The binder covers a surface of a putative PhzA/B-like protein from Actinomycetes where aromatic and aliphatic side chains lie among loops bearing charged and polar groups. The starting design was an 83-residue helical minibinder.

Target sequence: MPTRSAVDVFRQALPALQTGEVQSWLDLCTEDVVFEFPFARPEQPHRVEGRPALAEYLTAVTSRVRLDGLDALETHQTVNPDVAVIEATATGTVAATGEPYRMSYVVVLTLRDGLIARYRDYWNPLHTSDRKAAA

Starting binder: SKRALIADILAKADNGEPINYFAITKEQYDAMVALYEELVALIAAGGGGGDLEELKKEEKILKDLFYDMAKNPYNASPASRNQ

Folding the sequences together gives this model.
């Protein structure tokens, strides 16, 4: 059996997301790691490829939101020990305004040689602010 | 002029048009933050001699933008992905 399952690797990476420790997250990834966003809108990027691009992405993200915790976390280890499905609800604080932040995610995580090779983030594009209709 | 740098972003937000948050540069983001902080200060001072309701409208636009940018903490930089 593999030393660690995809769920185990995700749980090891989780504190880095909460503390903004970008390098700790990168150390758990393959050199050619990819993040994918299948539900991104057509005008938004659907893919971040490689550690240098991922470092830039994670640095930008952690400057915009502070993750305070997870209200819910369900991990689903598939029959393939290198593949897991993660369901989570994150809470945090919007850096610029101090307002509470909340978002639910589904991620399909794939390992290669015990490291994260693909992180497919199905974030929900329907959760937007009510910019024009607010009364 | 931080307003000039982000004018298109503000117009799209006001009109409910789609915004590619990954295309927002660090300079544009910093300008949005600076403008937001200026608006908060002006509103706290009672408008600073300006139109208080217009200031509050613009403050809300920026608050909504910042929230939308935070909803996708794993979103990619457009420069790293363009193909």
């Amino acid at each position: 059996m593999p030393t660690r399952s995809a769920v185990d690797v995700f749980r090891q990476a989780l504190p880095a997301l909460q503390t903004g420790e970008v390098q700790s997250w990168l150390d758990l990834c393959t050199e050619d790691v990819v993040f994918e966003f299948p539900f991104a809108r057509p005008e938004q990027p659907h893919r971040v490829e490689g550690r240098p691009a991922l470092a830039e992405y994670l640095t930008a993200v952690t400057s915009r939101v502070r993750l305070d915790g997870l209200d819910a976390l369900e991990t689903h280890q598939t029959v393939n020990p290198d593949v897991a499905v993660i369901e989570a609800t994150a809470t945090g604080t919007v850096a610029a305004t101090g307002e509470p932040y909340r978002m639910s995610y589904v991620v399909v995580l794939t390992l290669r040689d015990g490291l994260i090779a693909r992180y497919r983030d199905y974030w929900n594009p329907l959760h937007t602010s009510d910019r024009k209709a607010a009364a | 002029s931080k307003r000039a740098l982000i004018a298109d972003i503000l117009a799209k937000a006001d009109n409910g048009e789609p915004i590619n948050y990954f295309a927002i540069t660090k300079e544009q983001y910093d300008a949005m933050v600076a403008l937001y902080e200026e608006l908060v200060a002006l509103i706290a001072a009672g408008g600073g001699g300006g139109d208080l309701e217009e200031l509050k409208k613009e403050e809300k636009i920026l608050k909504d933008l910042f929230y939308d940018m935070a909803k996708n903490p794993y979103n990619a930089s457009p420069a790293s992905r363009n193909q």

All structures and outcomes here were computed, and none has been confirmed by experiment. Substitutions always refer to the binder.

## Variant 1

Lys71Gln/Tyr74Phe strengthened predicted binding and became the working design. In the loop before helix 4, Gln71 kept lysine's contacts and added a hydrogen bond to the backbone of target Thr128. In helix 4, residue 74 left target Phe37 and Tyr105 to lie against Pro45, Val48 and Tyr57. The binder also shifted, and neither substitution can be credited alone.

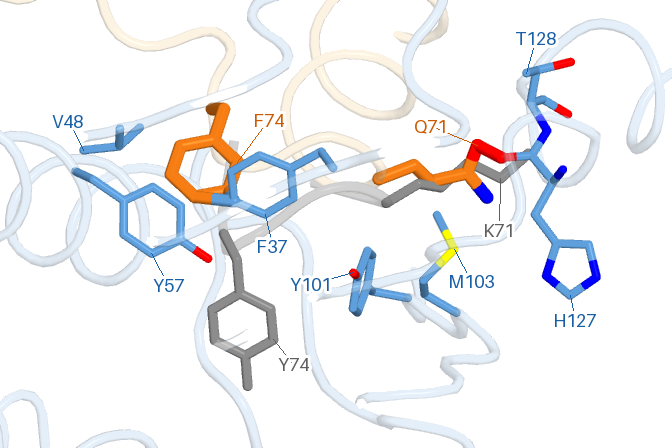
Lys71Gln/Tyr74Phe, with old side chains gray, new ones orange and target residues, including Tyr57 and Thr128, blue. Dashes in these pictures mark polar contacts in a single prediction; the description keeps to bonds found in a majority of the models.

## Variant 2

With Tyr29Gln/Ala70Leu, the modelled interface deteriorated sharply. Tyr29 in helix 2 had rested against target Arg64, and Ala70 in helix 3 against target Val65 and Tyr101. Leucine may have crowded a tight site, but the variant could not be placed reliably, so its contacts are unknown.

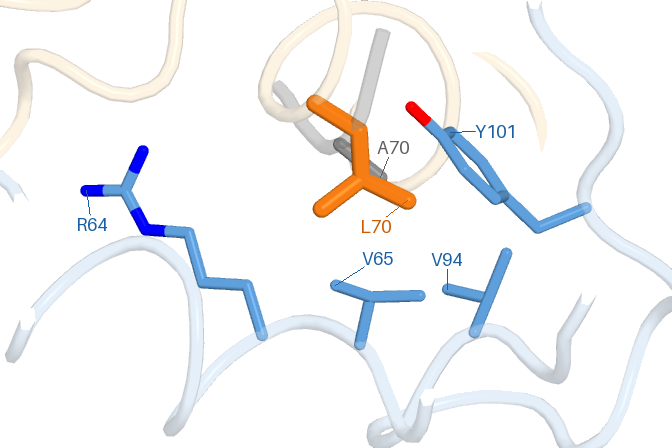
Ala70Leu beside target Arg64, Val65, Val94 and Tyr101.

## Variant 3

Phe22Arg/Phe74Tyr underperformed in silico and was dropped. The binder moved, and loop residue 22 lost target Pro45 without finding a stable partner. The restored Tyr74 met target Arg64 instead of Pro45, Val48 and Tyr57. Either loss of nonpolar contact could have been responsible.

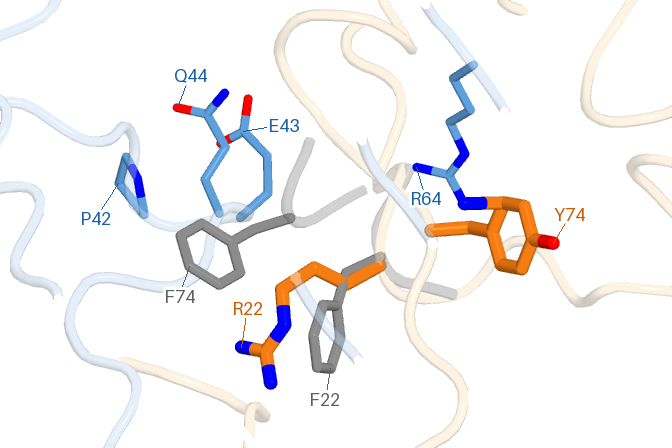
Phe22Arg/Phe74Tyr near target Glu43, Gln44 and Arg64, with the old binder laid onto the new pose.

## Variant 4

Asn72Leu/Asn75Ala improved the modelled interface and was carried forward. In a shifted pose, loop residue 72 exchanged target Gln44 and Trp123 for Val61. Residue 75 in helix 4 gave up a backbone hydrogen bond to target Arg64 and settled against Phe35 and Tyr119, while binder Phe74 reached target Tyr105. Removing the amides, which are costly to bury, plausibly suited these hydrophobic surroundings.

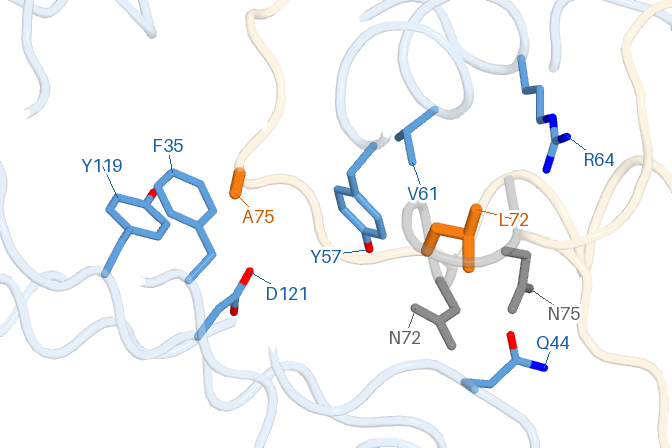
Asn72Leu/Asn75Ala with target Phe35, Gln44, Val61 and Tyr119.

## Variant 5

Predicted binding was weaker for Phe74Arg/Arg81Tyr, both in helix 4. Arg74 kept target Tyr105 and added Val61 and Tyr101, while residue 81, previously without a stable partner, only grazed target Leu70. Extra contacts need not help: placing a charge among nonpolar groups may have cost more than they returned.

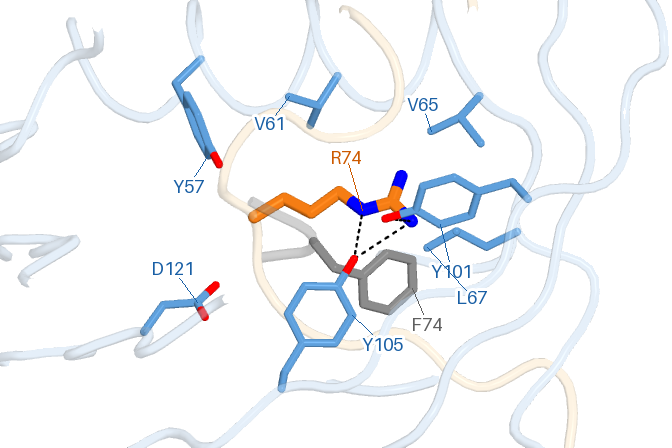
Phe74Arg among target Val61, Tyr101 and Tyr105.

## Variant 6

Ile19Asn/Asp68Gly underperformed by a wide margin in silico. Loop residue Ile19 had made a backbone hydrogen bond to target Gln44. Asp68 in helix 3 had hydrogen-bonded to target Ser129 and formed a salt bridge with Arg131. Glycine removes that carboxylate and can loosen a helix, but no dependable pose emerged to show the cause.

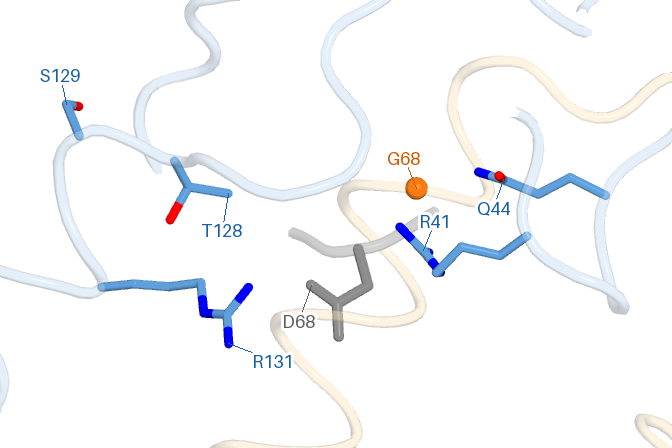
Asp68Gly near target Thr128, Ser129 and Arg131.

## Variant 7

Ile19Lys/Ser77Lys made predicted binding much weaker. Residue 19 lost its bond to target Gln44, and residue 77 in helix 4 lost its bond to the backbone of target Gly20. Neither lysine found a lasting partner. The binder shifted, and new hydrogen bonds elsewhere apparently could not offset further losses at its Pro18 and Tyr21.

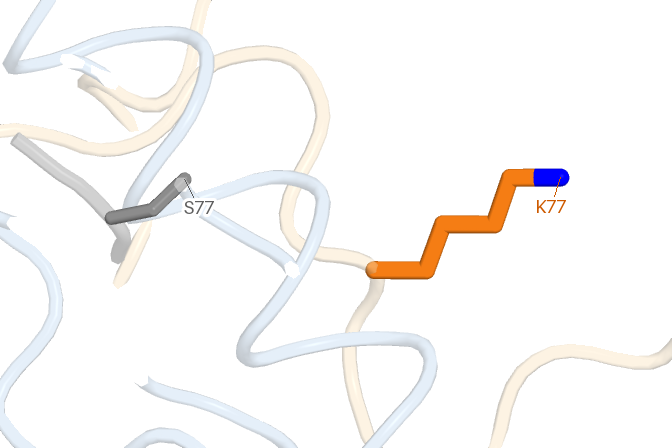
Ser77Lys, with the old binder laid onto the new pose and no target residue close enough to draw.

## Variant 8

Pro78Leu outperformed the working design in silico and replaced it. In helix 4, proline had touched target Leu67, whereas leucine reached Leu17, Gln18, Trp25 and Leu70. Binder Ser80 also gained a hydrogen bond to the backbone of target Thr62. This substitution alone earns the credit, perhaps through filling a largely hydrophobic patch or relieving proline's constraint on the backbone.

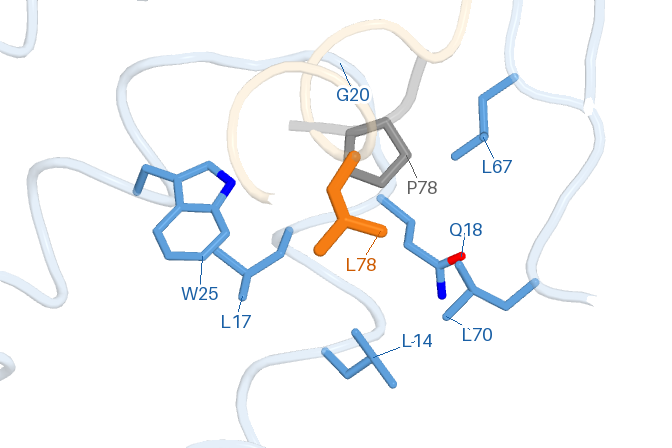
Pro78Leu with target Leu17, Gln18, Trp25, Leu67 and Leu70.

## Variant 9

The modelled interface deteriorated with Phe22Gln. The phenylalanine had contacted target Gln44, Pro45, Tyr57, Val61 and Trp123, of which glutamine retained only Pro45 and Tyr57. A broad nonpolar ring seems to suit this site, consistent with the earlier arginine variant.

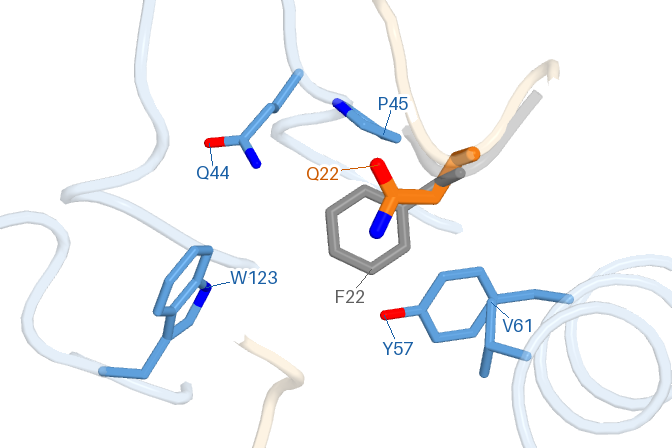
Phe22Gln among target Gln44, Pro45, Tyr57, Val61 and Trp123.

## Variant 10

Ile19Asp weakened predicted binding. The backbone hydrogen bonds from binder residues 19 and 21 to target Gln44 disappeared, as did that from binder Ile24 to target Arg64. A side chain can matter even when only its backbone meets the target: isoleucine may hold this loop in shape, which would also fit the asparagine and lysine results.

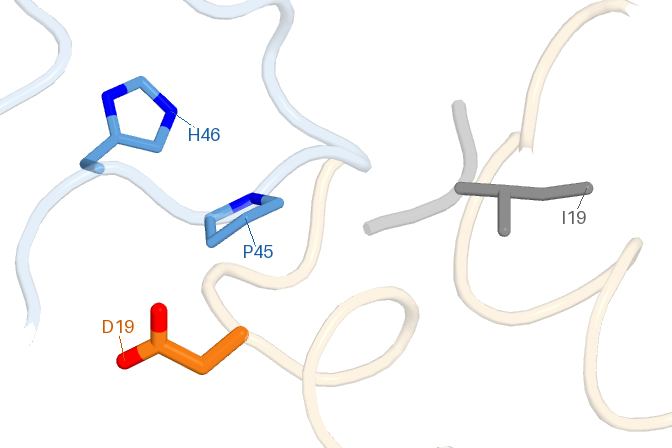
Ile19Asp near target Pro45 and His46, with the old binder laid onto the new pose.

## Variant 11

Predicted binding was stronger with Tyr67Trp/Arg81Thr, and both were kept. In helix 3, tyrosine had only skimmed the surface, whereas the larger tryptophan lay against target Val94, Glu99 and Arg131. Residue 81 left target Gly20 to contact Leu67 and hydrogen-bond to its backbone. Either could explain the gain, which came although binder Leu78 lost target Gln18 and Leu70.

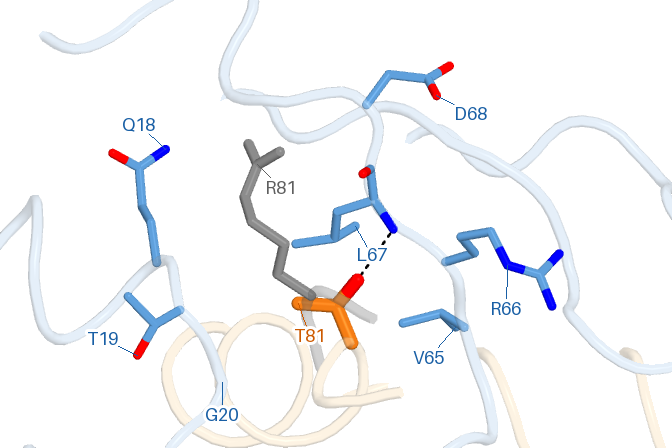
Arg81Thr beside target Gly20, Arg66 and Leu67.

## Variant 12

Lys26Pro/Met69Val left predicted binding essentially unchanged and was not adopted. Residue 26 in helix 2 traded target Thr62 for a glancing contact with Ala60, while Val69 in helix 3 kept methionine's contact with target Arg64. Both positions may be tolerant, unless opposing effects cancelled.

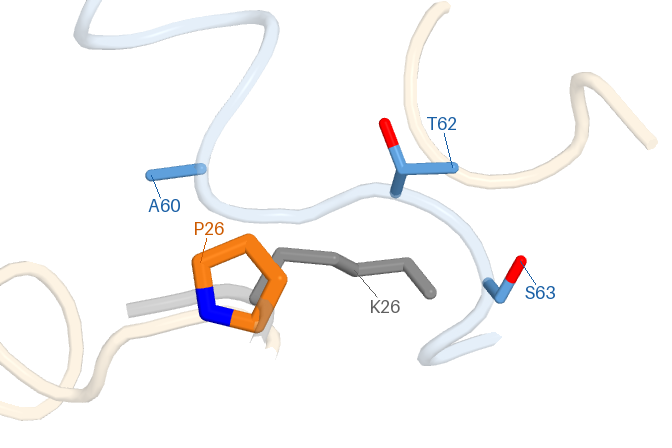
Lys26Pro near target Ala60, Thr62 and Ser63.

## Variant 13

Trp67Gln/Met69Gln underperformed in silico. Gln67 hydrogen-bonded to target Thr97 and kept Glu99, but lost Val94 and Arg131. Gln69 added a hydrogen bond to target Arg64. Such bonds compete with water and may not have repaid the loss of tryptophan's broad face.

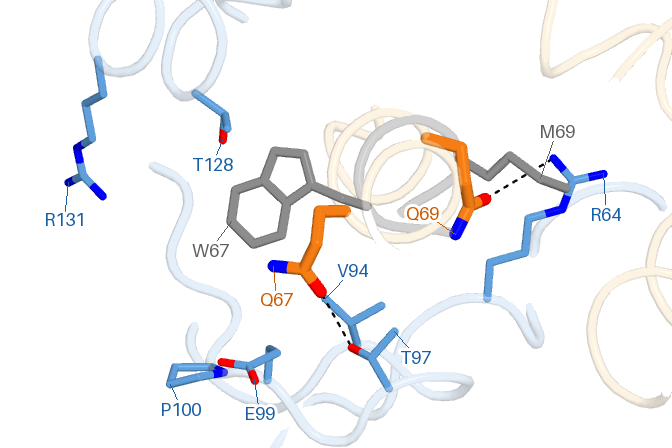
Trp67Gln/Met69Gln with target Arg64, Val94, Thr97 and Arg131.

## Variant 14

After Ala76Leu/Ser80Thr in helix 4, the modelled interface deteriorated. Leu76 kept target Tyr57 and added Leu58 and Val61. Ser80, however, had hydrogen-bonded to the target backbone at Val61, Ser63, Arg64 and Val65, whereas Thr80 merely rested against target Thr62. Added bulk at either position could have disrupted that network.

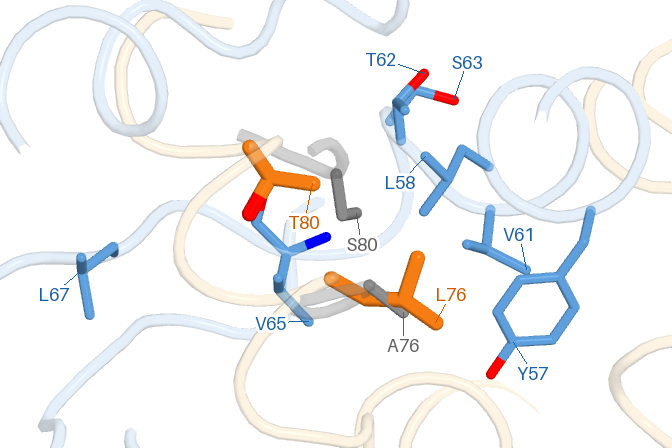
Ala76Leu/Ser80Thr beside target Tyr57, Leu58, Val61 and Thr62.

## Variant 15

Lys63Tyr/Ala70Asn, both in helix 3, gave far weaker predicted binding. Tyr63 engaged target Thr97 and Glu99, which lysine had only brushed, and Asn70 kept target Val94 while adding Tyr101. Binder Tyr29 lost target Ser63, but the contacts hardly explain so large a drop. As with leucine earlier, position 70 may have lacked room.

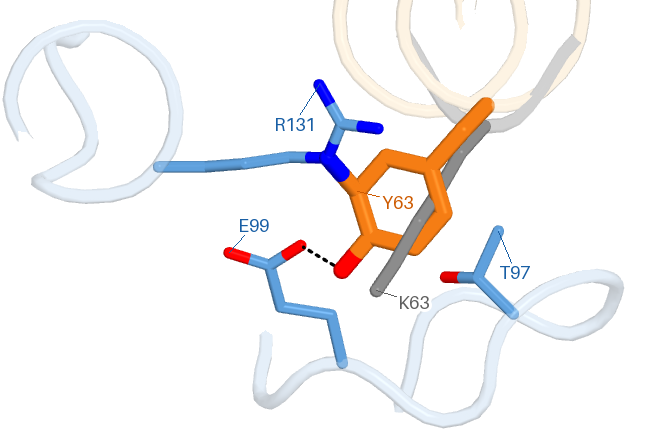
Lys63Tyr near target Thr97, Glu99 and Arg131.

## Variant 16

Trp67Tyr/Leu72Val underperformed the working design in silico. Tyr67 touched target Thr128 and Arg131 but lost Val94 and Glu99. Val72 preserved the backbone hydrogen bond to target Tyr105 but no longer reached Val61. The smaller side chains probably left the interface less well filled.

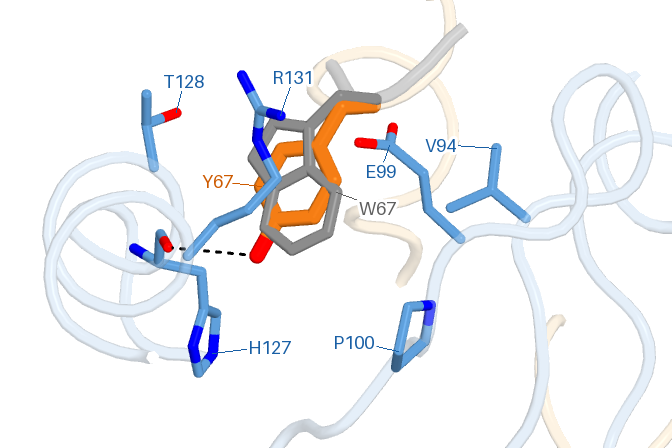
Trp67Tyr with target Val94, Glu99, Thr128 and Arg131.

## The final design

Variant 11 was the best overall, with a confidently modelled interface and far stronger predicted binding than the start. It carried Tyr67Trp/Lys71Gln/Asn72Leu/Tyr74Phe/Asn75Ala/Pro78Leu/Arg81Thr.

Final sequence: SKRALIADILAKADNGEPINYFAITKEQYDAMVALYEELVALIAAGGGGGDLEELKKEEKILKDLFWDMAQLPFAASLASTNQ

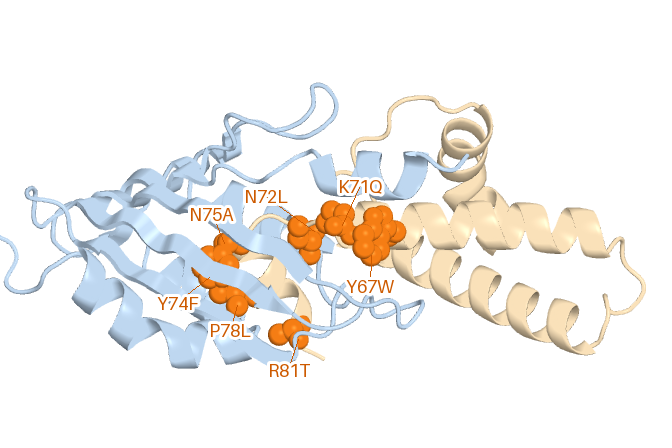
The final complex, with the target pale blue, the binder pale orange and side chains that differ from the start as orange spheres.

The predictions favor a nonpolar binder segment entering helix 4: Leu72 against target Val61, Phe74 among target Phe10, Leu70, Ala88, Tyr105 and Val107, and Ala75 against target Trp25, Phe35 and Tyr119. Around it they favor large aromatics at binder positions 22 and 67, isoleucine at 19, and small hydroxyl-bearing residues, Ser80 and Thr81, that bond to the target backbone. Leucine is preferred to proline at 78, although its contacts did not persist in the final model.

The predictions disfavor polar or charged replacements at binder positions 19, 22 and 74, smaller residues at 67 and 72, and added bulk at 70, 76 and 80. Only positions 19, 22 and 78 were changed singly, so the other preferences are inferred from paired substitutions.